# Nanobody mutations against an Acetobacteraceae anti-sigma factor antagonist

Target, an anti-sigma factor antagonist from Acetobacteraceae: MDLAFETLPSGALCIALTGRLDITGASAVELRFTALAAGHKAVVVDMDGVEFMASMGLRLLVMAARAANSKGGRLVLWRPRPVVADVITTSGLDALLPMVTELSEAESRVQA

Starting nanobody, numbered sequentially along the chain: QVQLVESGGGSVQAGGSLRLSCAASGNTLSIFTMGWFRQGPGKEREGVASISIDAGKIYYTDSVKGRFTISQDNAKNTIYLQMNSLKPEDTAMYFCAGSDDILSPILNPGDDYYWGRGTQVTVSS

Predicted structure:
Amino acid sequence: MDLAFETLPSGALCIALTGRLDITGASAVELRFTALAAGHKAVVVDMDGVEFMASMGLRLLVMAARAANSKGGRLVLWRPRPVVADVITTSGLDALLPMVTELSEAESRVQA
Amino acid sequence: QVQLVESGGGSVQAGGSLRLSCAASGNTLSIFTMGWFRQGPGKEREGVASISIDAGKIYYTDSVKGRFTISQDNAKNTIYLQMNSLKPEDTAMYFCAGSDDILSPILNPGDDYYWGRGTQVTVSS
């Protein structure tokens, strides 16, 4: 599991995750991901590179969203693959973890 | 370190009602699911009700469906169990539990759960 980040022209932070969000993958990025998500008011998480997500990965995303929301920020998932999106939807977490397919929509939601 | 403290137990006649509370304190950020277990005389500990803290998904064991209601407060650090239409077979020590498992309900006892000390519920015929 790899993590990269950049500031978008809008000022939002984009965090790109690549690999598997299983026990090993989530643990490898947990500290960096949580710190980045808590430190910014507008966070877009690019999920296109996430092939698979287990419960530890879902926990990581929820903890980051909790942290962002508690500080008045917003976190949105951009382009999660169907298998990952299904886990979030069936878990009932899509209100806490909004998912969009277009970057412009992601930027609009985190700036609202 | 997580502490779970139950309250609201007591004695009632069959058909009566009780409301249990469980307050979580300490490092509660690692808790994603909370629930209630019970252990009756001469029986193994069994799951009763479970709630996912963030999603609000609720599960009940079959023997309590329609009679018991699990809920949580707005701060999401306290859960409740409203027990209506109580029967003598509901007599048990009721335990609060917390888990770091976000996907599975707390319905089977696990070594990794946080446990409260329990509160006694006694239902007389």

All structures and binding outcomes here were predicted by computation, not measured.

## K57R

The predicted affinity of the K57R mutant showed no real departure from the parent sequence, which stayed in place. In the binder's CDR2, Lys57 hydrogen-bonded to the backbone of target Thr90 and rested against Ser91. Arginine, also long and positively charged, did both.

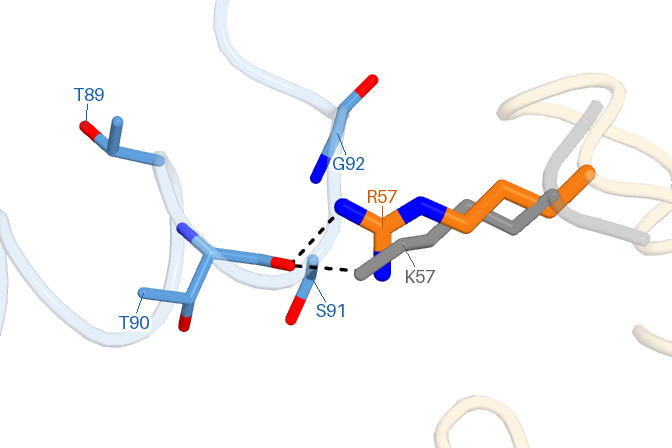
K57R near target Thr90 and Ser91, with the old side chain in gray, the new one in orange and target residues in blue. Throughout, dashed lines are the polar contacts of just the one model drawn; some don't hold up in repeat predictions, and the text doesn't count them.

## F32I/A55T

One would expect F32I/A55T to bind far more weakly than the parent sequence. The binder's Phe32, in CDR1, had lain across target Arg59, Val62, Met63 and Arg66, while its Ala55, in CDR2, sat against target Gly92 and Leu93. The mutant had no reliable docked structure. Losing the broad ring or crowding the loop with threonine could each have been responsible.

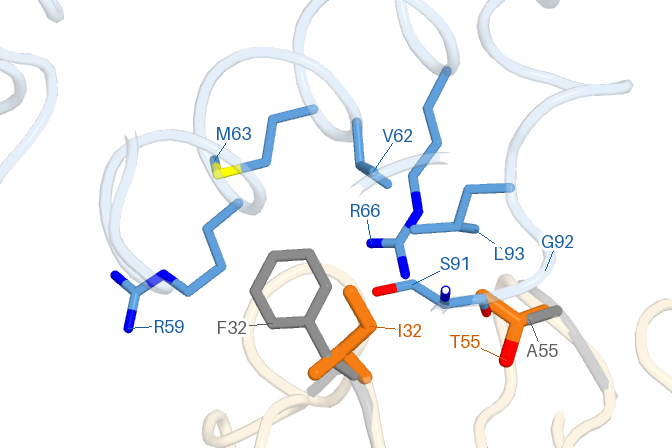
F32I/A55T laid onto the parent's pose, near target Arg59, Val62, Met63, Arg66, Gly92 and Leu93.

## D100Q/I102Y

Relative to the parent sequence, D100Q/I102Y made the nanobody a far poorer predicted binder. In CDR3, Asp100 had formed a salt bridge with target Arg59, and Ile102 had nestled against target Leu58, Arg59 and Val62. The mutant could not be placed with confidence. It lost a charge and gained a bulky ring at once, so neither mutation could be singled out.

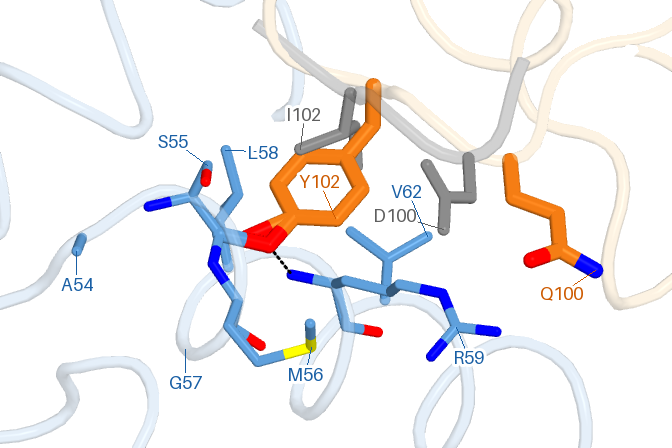
D100Q/I102Y near target Ser55, Leu58, Arg59 and Val62.

## L29F

Predicted affinity for L29F was an improvement over the parent sequence. Leu29, in the binder's CDR1, had only a backbone hydrogen bond to target Arg66. Phenylalanine kept it and added side-chain contact with Met63 and Arg66. Aromatic rings pair well with methionine and arginine, which may explain the gain. L29F was carried forward.

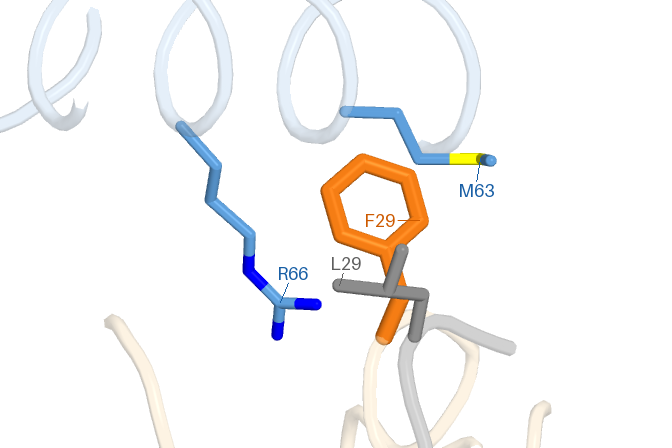
L29F beside target Met63 and Arg66.

## K57R on the L29F background

The K57R mutant would be expected to bind about as tightly as the new parent sequence. Arginine again preserved the contacts with target Thr90 and Ser91. The binder's Ile102 also reached target Leu93, without evident benefit, and Lys57 was retained.

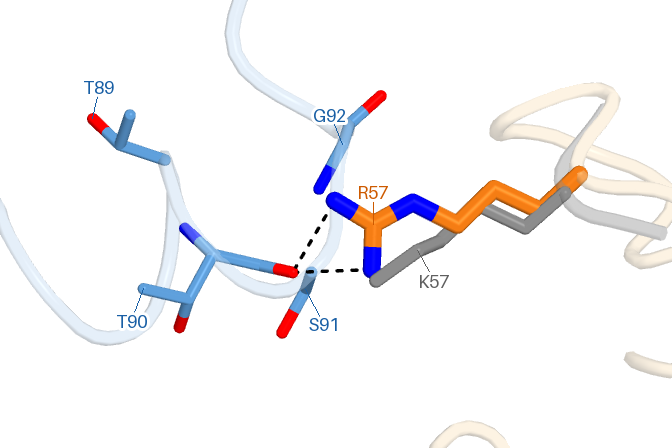
K57R on the L29F background, near target Thr90 and Ser91.

## I102P

Compared with the parent sequence, I102P gave a far poorer binder in the prediction. Ile102 had covered target Leu58, Arg59 and Val62, and with proline no dependable complex emerged. Proline has less reach and restricts the backbone, so it may have both uncovered this patch and distorted CDR3.

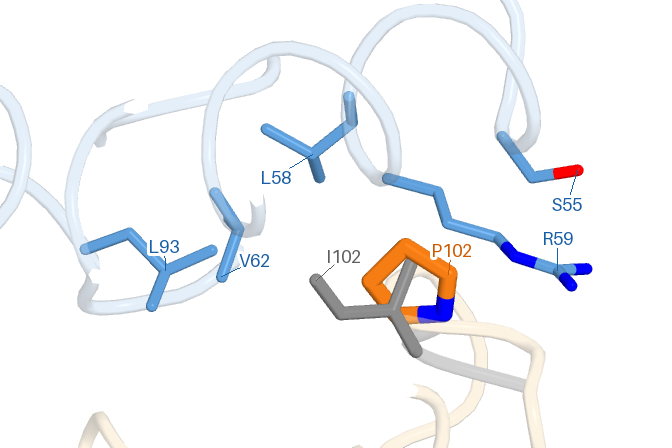
I102P near target Leu58, Arg59 and Val62.

## D100V

The computed affinity of D100V declined from that of the parent sequence. The binder's Asp100 had held target Arg59 through a backbone hydrogen bond and a salt bridge, and valine kept only the former. A new contact between binder Ile102 and target Leu93 did not compensate. A nonpolar side chain was probably a poorer neighbor for the charged arginine.

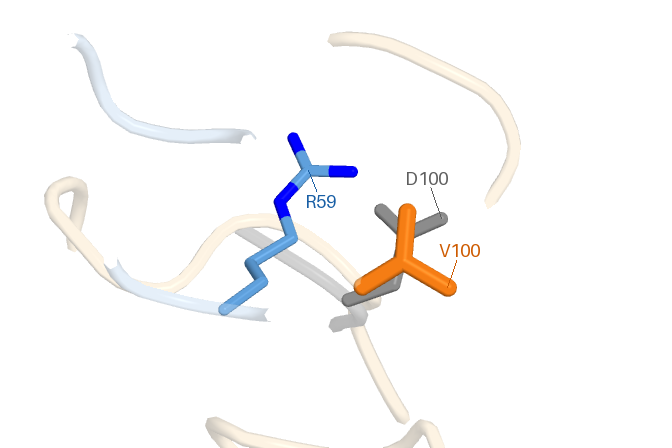
D100V beside target Arg59.

## I31Y/I102Y

One would expect far weaker binding from I31Y/I102Y than from the parent sequence. The backbone of Ile31, in CDR1, had hydrogen-bonded to target Arg66, while binder Ile102 lay on target Leu58, Arg59 and Val62. The mutant had no trustworthy pose. Tyrosine may have been too large at either position, but the pairing left that unresolved.

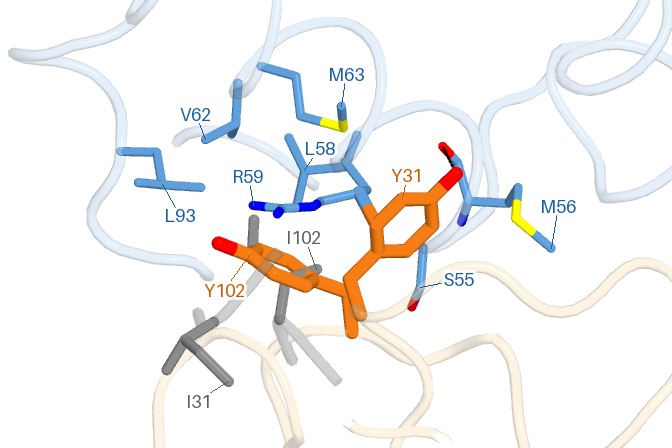
I31Y/I102Y near target Leu58, Arg59, Val62 and Met63.

## F29Q/I102F

Relative to the parent sequence, F29Q/I102F was modelled as a far poorer binder. It removed the binder's ring from target Met63 and Arg66 and introduced one in place of Ile102, and the docking became unreliable. This echoed the Tyr102 mutants and suggested limited room there, although each aromatic at 102 came with a second mutation.

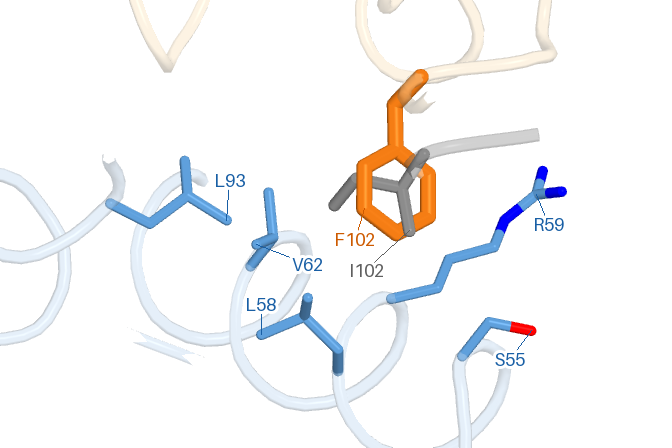
The I102F mutation near target Leu58, Arg59, Val62 and Leu93.

## I58T/N108S

For I58T/N108S, predicted affinity improved on the parent sequence. Neither binder position, 58 in CDR2 or 108 in CDR3, touched the target consistently before or after. The binder's Asp54 regained a contact with target Val62 seen in the starting design, hinting at an indirect effect on loop shape. Neither mutation could be credited alone, and both were carried forward.

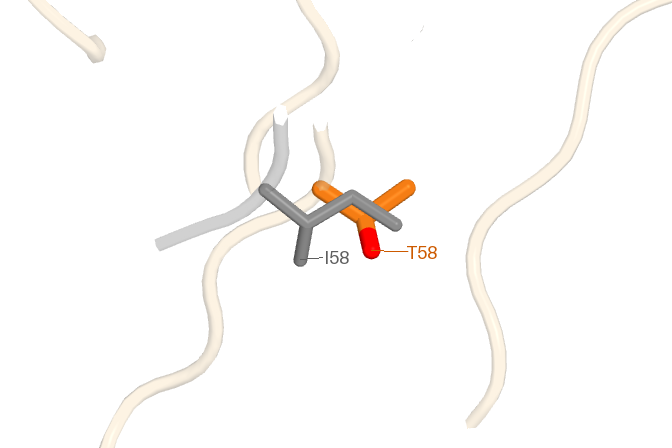
The I58T mutation, with no target residue close enough to be drawn.

## D54E

D54E would be expected to bind far more weakly than the parent sequence. In the binder's CDR2, Asp54 sat against target Val62 and Leu96 and formed a salt bridge with Arg66. Glutamate kept the bridge and the Leu96 contact but lay against Arg66 instead of Val62.

Elsewhere, binder Asp100 lost its backbone hydrogen bond to target Arg59, while binder Phe29 and Leu103 gained contacts with target Arg66 and Leu58, respectively. With the charge unchanged, the extra methylene probably shifted how the binder sat.

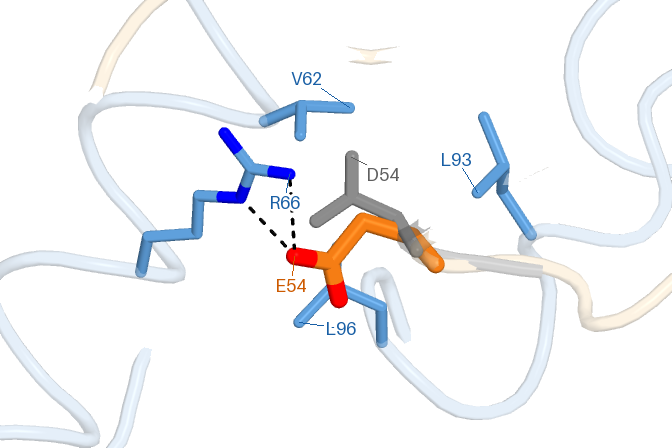
D54E among target Val62, Arg66, Leu93 and Leu96.

## T28I

T28I left the nanobody a roughly equivalent predicted binder to the parent sequence. Thr28, in CDR1, only grazed target Arg66, as did isoleucine. The added hydrophobicity apparently had little to act on, and the mutation was not kept.

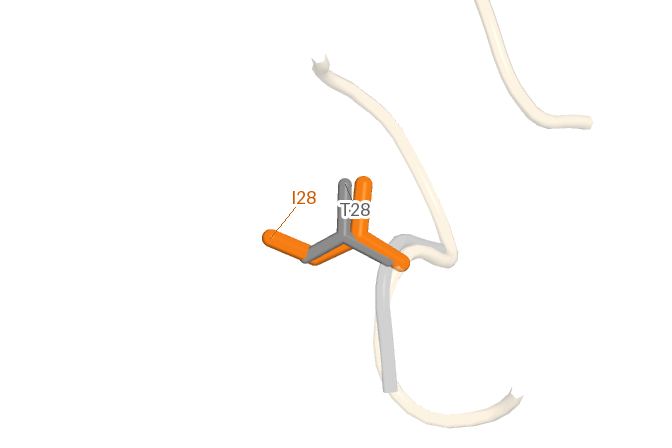
T28I, with no target residue close enough to be drawn.

## I31Q

The modelled affinity of I31Q fell steeply from that of the parent sequence. The binder's Ile31 had hydrogen-bonded to target Arg66 through its backbone, which glutamine could also do in principle, yet no convincing complex formed. The contacts did not explain this. Isoleucine may have helped hold CDR1 in shape.

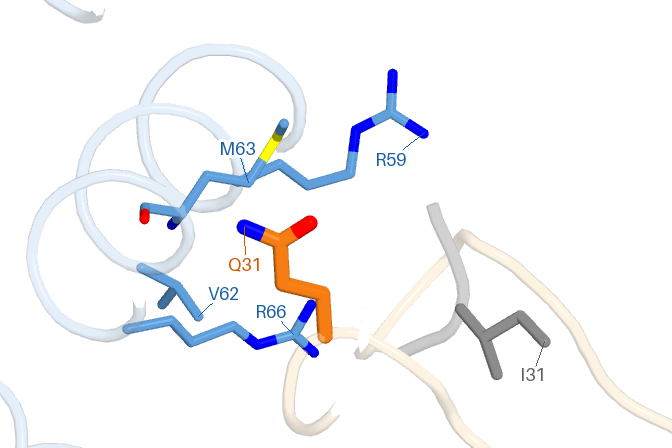
I31Q laid onto the parent's pose, near target Arg59, Val62, Met63 and Arg66.

## A55G

One would expect A55G to bind far less tightly than the parent sequence. The binder's Ala55 fitted against Gly92 and Leu93 in a target loop, which glycine hardly reached. Removing the methyl group likely left a gap and may also have made CDR2 more flexible.

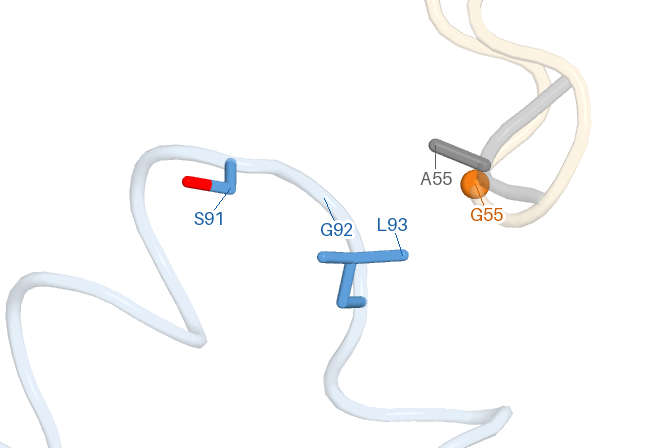
A55G beside target Ser91, Gly92 and Leu93.

## T28R

Relative to the parent sequence, T28R gave an about equally good binder in the prediction. Arginine, like threonine, made only glancing contact with target Arg66. Binder position 28 thus tolerated both a hydrophobic and a charged replacement, as suits a peripheral site. Thr28 stayed.

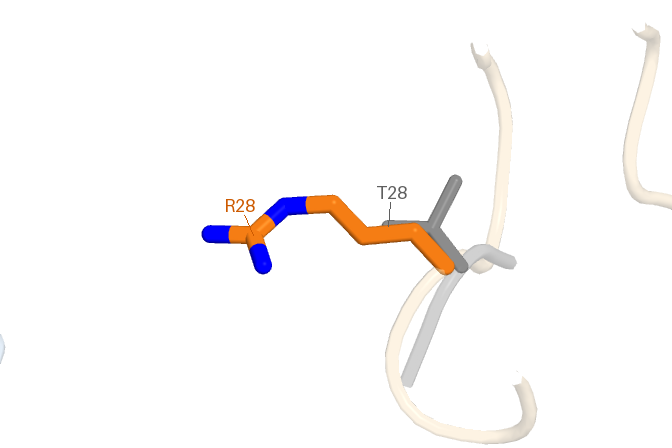
T28R, with no target residue close enough to be drawn.

## D101E

Predicted affinity for D101E rose above that of the parent sequence. Neither acid at this CDR3 position made lasting contact with the target. Of its neighbors in the binder, Ile102 gained contact with target Ser55, while Asp100 lost its salt bridge to target Arg59. The loop may have settled differently, though the contacts did not fully explain the gain. D101E was carried forward.

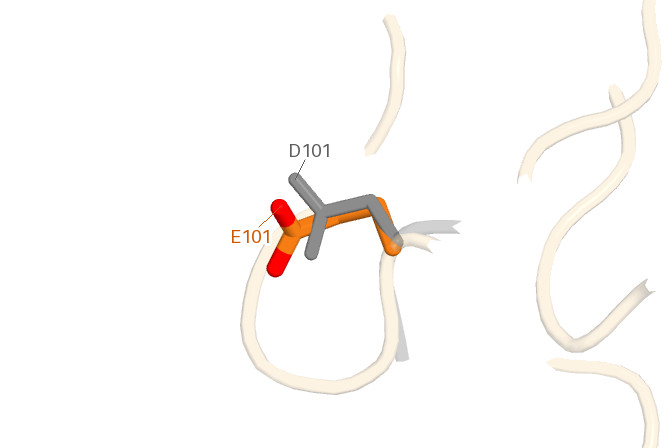
D101E, with no target residue close enough to be drawn.

## D100S/L103A

The D100S/L103A mutant would be expected to bind more weakly than the parent sequence. In CDR3, serine kept Asp100's backbone hydrogen bond to target Arg59 but not its packing there. Alanine only skimmed target Ser55, which Leu103 had rested on, and binder Ile102 lost that contact too. The smaller side chains probably covered less of the target, though their separate costs were unknown.

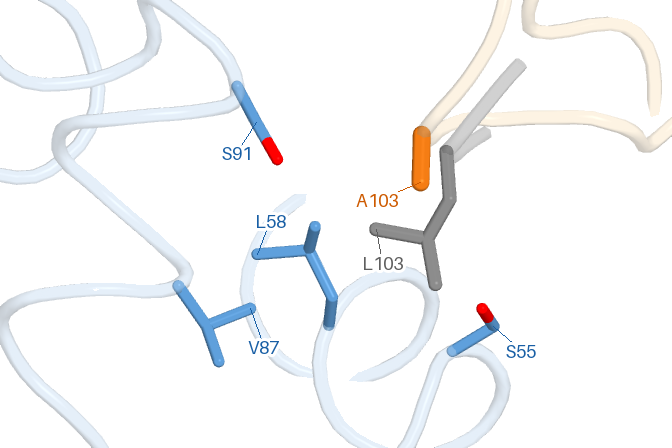
The L103A mutation near target Ser55, Leu58, Val87 and Ser91.

## F32L

Compared with the parent sequence, F32L made a far poorer predicted binder. Of the four target residues under the binder's Phe32, leucine kept Arg59 and lost Val62, Met63 and Arg66. Binder Asp54 also lost touch with Val62. Binder Phe29 gained packing on Arg66 and Asp100 recovered its salt bridge to Arg59, but these did not compensate. Hydrophobicity alone seemed insufficient without the ring's breadth.

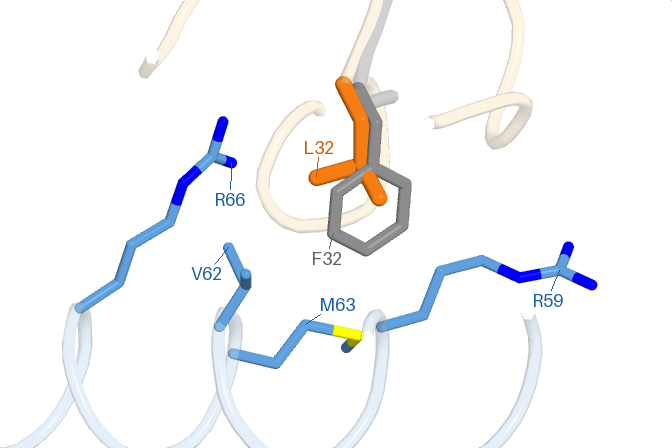
F32L against target Arg59, Val62, Met63 and Arg66.

## I53G

The computed affinity of I53G dropped far below that of the parent sequence. Ile53, in the binder's CDR2, had only brushed target Arg66, and glycine made no stable contact. The adjacent Asp54 also lost its contact with target Val62. So large an effect from so marginal a contact suggested that Ile53 supported the loop.

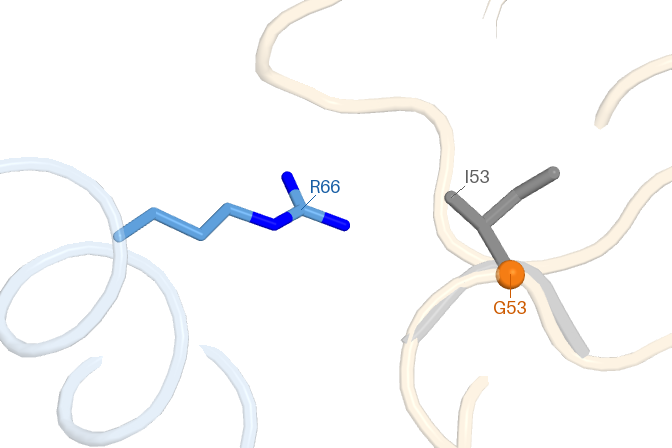
I53G near target Arg66.

## Final design

The best design was L29F/I58T/D101E/N108S, which had a confidently modelled interface and was predicted to bind far better than the starting nanobody. Of the four mutated residues, only Phe29 touched the target consistently. It kept its backbone hydrogen bond to Arg66, but its earlier side-chain contacts were absent from the final model.

Final sequence: QVQLVESGGGSVQAGGSLRLSCAASGNTFSIFTMGWFRQGPGKEREGVASISIDAGKTYYTDSVKGRFTISQDNAKNTIYLQMNSLKPEDTAMYFCAGSDEILSPILSPGDDYYWGRGTQVTVSS

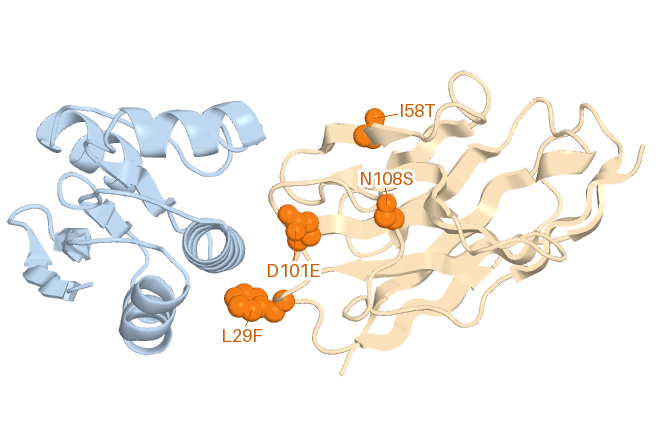
The final complex, with the target in pale blue, the binder in pale orange and side chains that differ from the start as orange spheres.

## What the predictions favored

The predictions favored covering the target's helical face from Ser55 to Arg66, together with the nearby stretch from Thr90 to Leu96. In the binder, this called for a broad aromatic at 32 across target Arg59, Val62, Met63 and Arg66, and a branched aliphatic at 102 on target Ser55, Leu58, Arg59 and Val62. The short acid Asp54 paired with target Arg66, and Ala55 supplied a methyl group against target Gly92 and Leu93.

Around that core, the models preferred phenylalanine to leucine at binder position 29, with the backbones of 29 and 31 bonded to target Arg66. Aspartate suited 100, though its salt bridge was dispensable, and Leu103 remained against target Ser55. Lysine or arginine served at 57 beside target Thr90, and position 28 was permissive. Ile31 and Ile53 appeared to matter beyond their direct contacts, while mutations with no steady contact, I58T/N108S together and D101E alone, also raised predicted affinity.

The predictions argued against shrinking Phe32, lengthening Asp54, or placing glutamine at 31, glycine at 53 or 55, valine at 100 or proline at 102. Aromatics at 102 also looked unfavorable, though they appeared only in double mutants.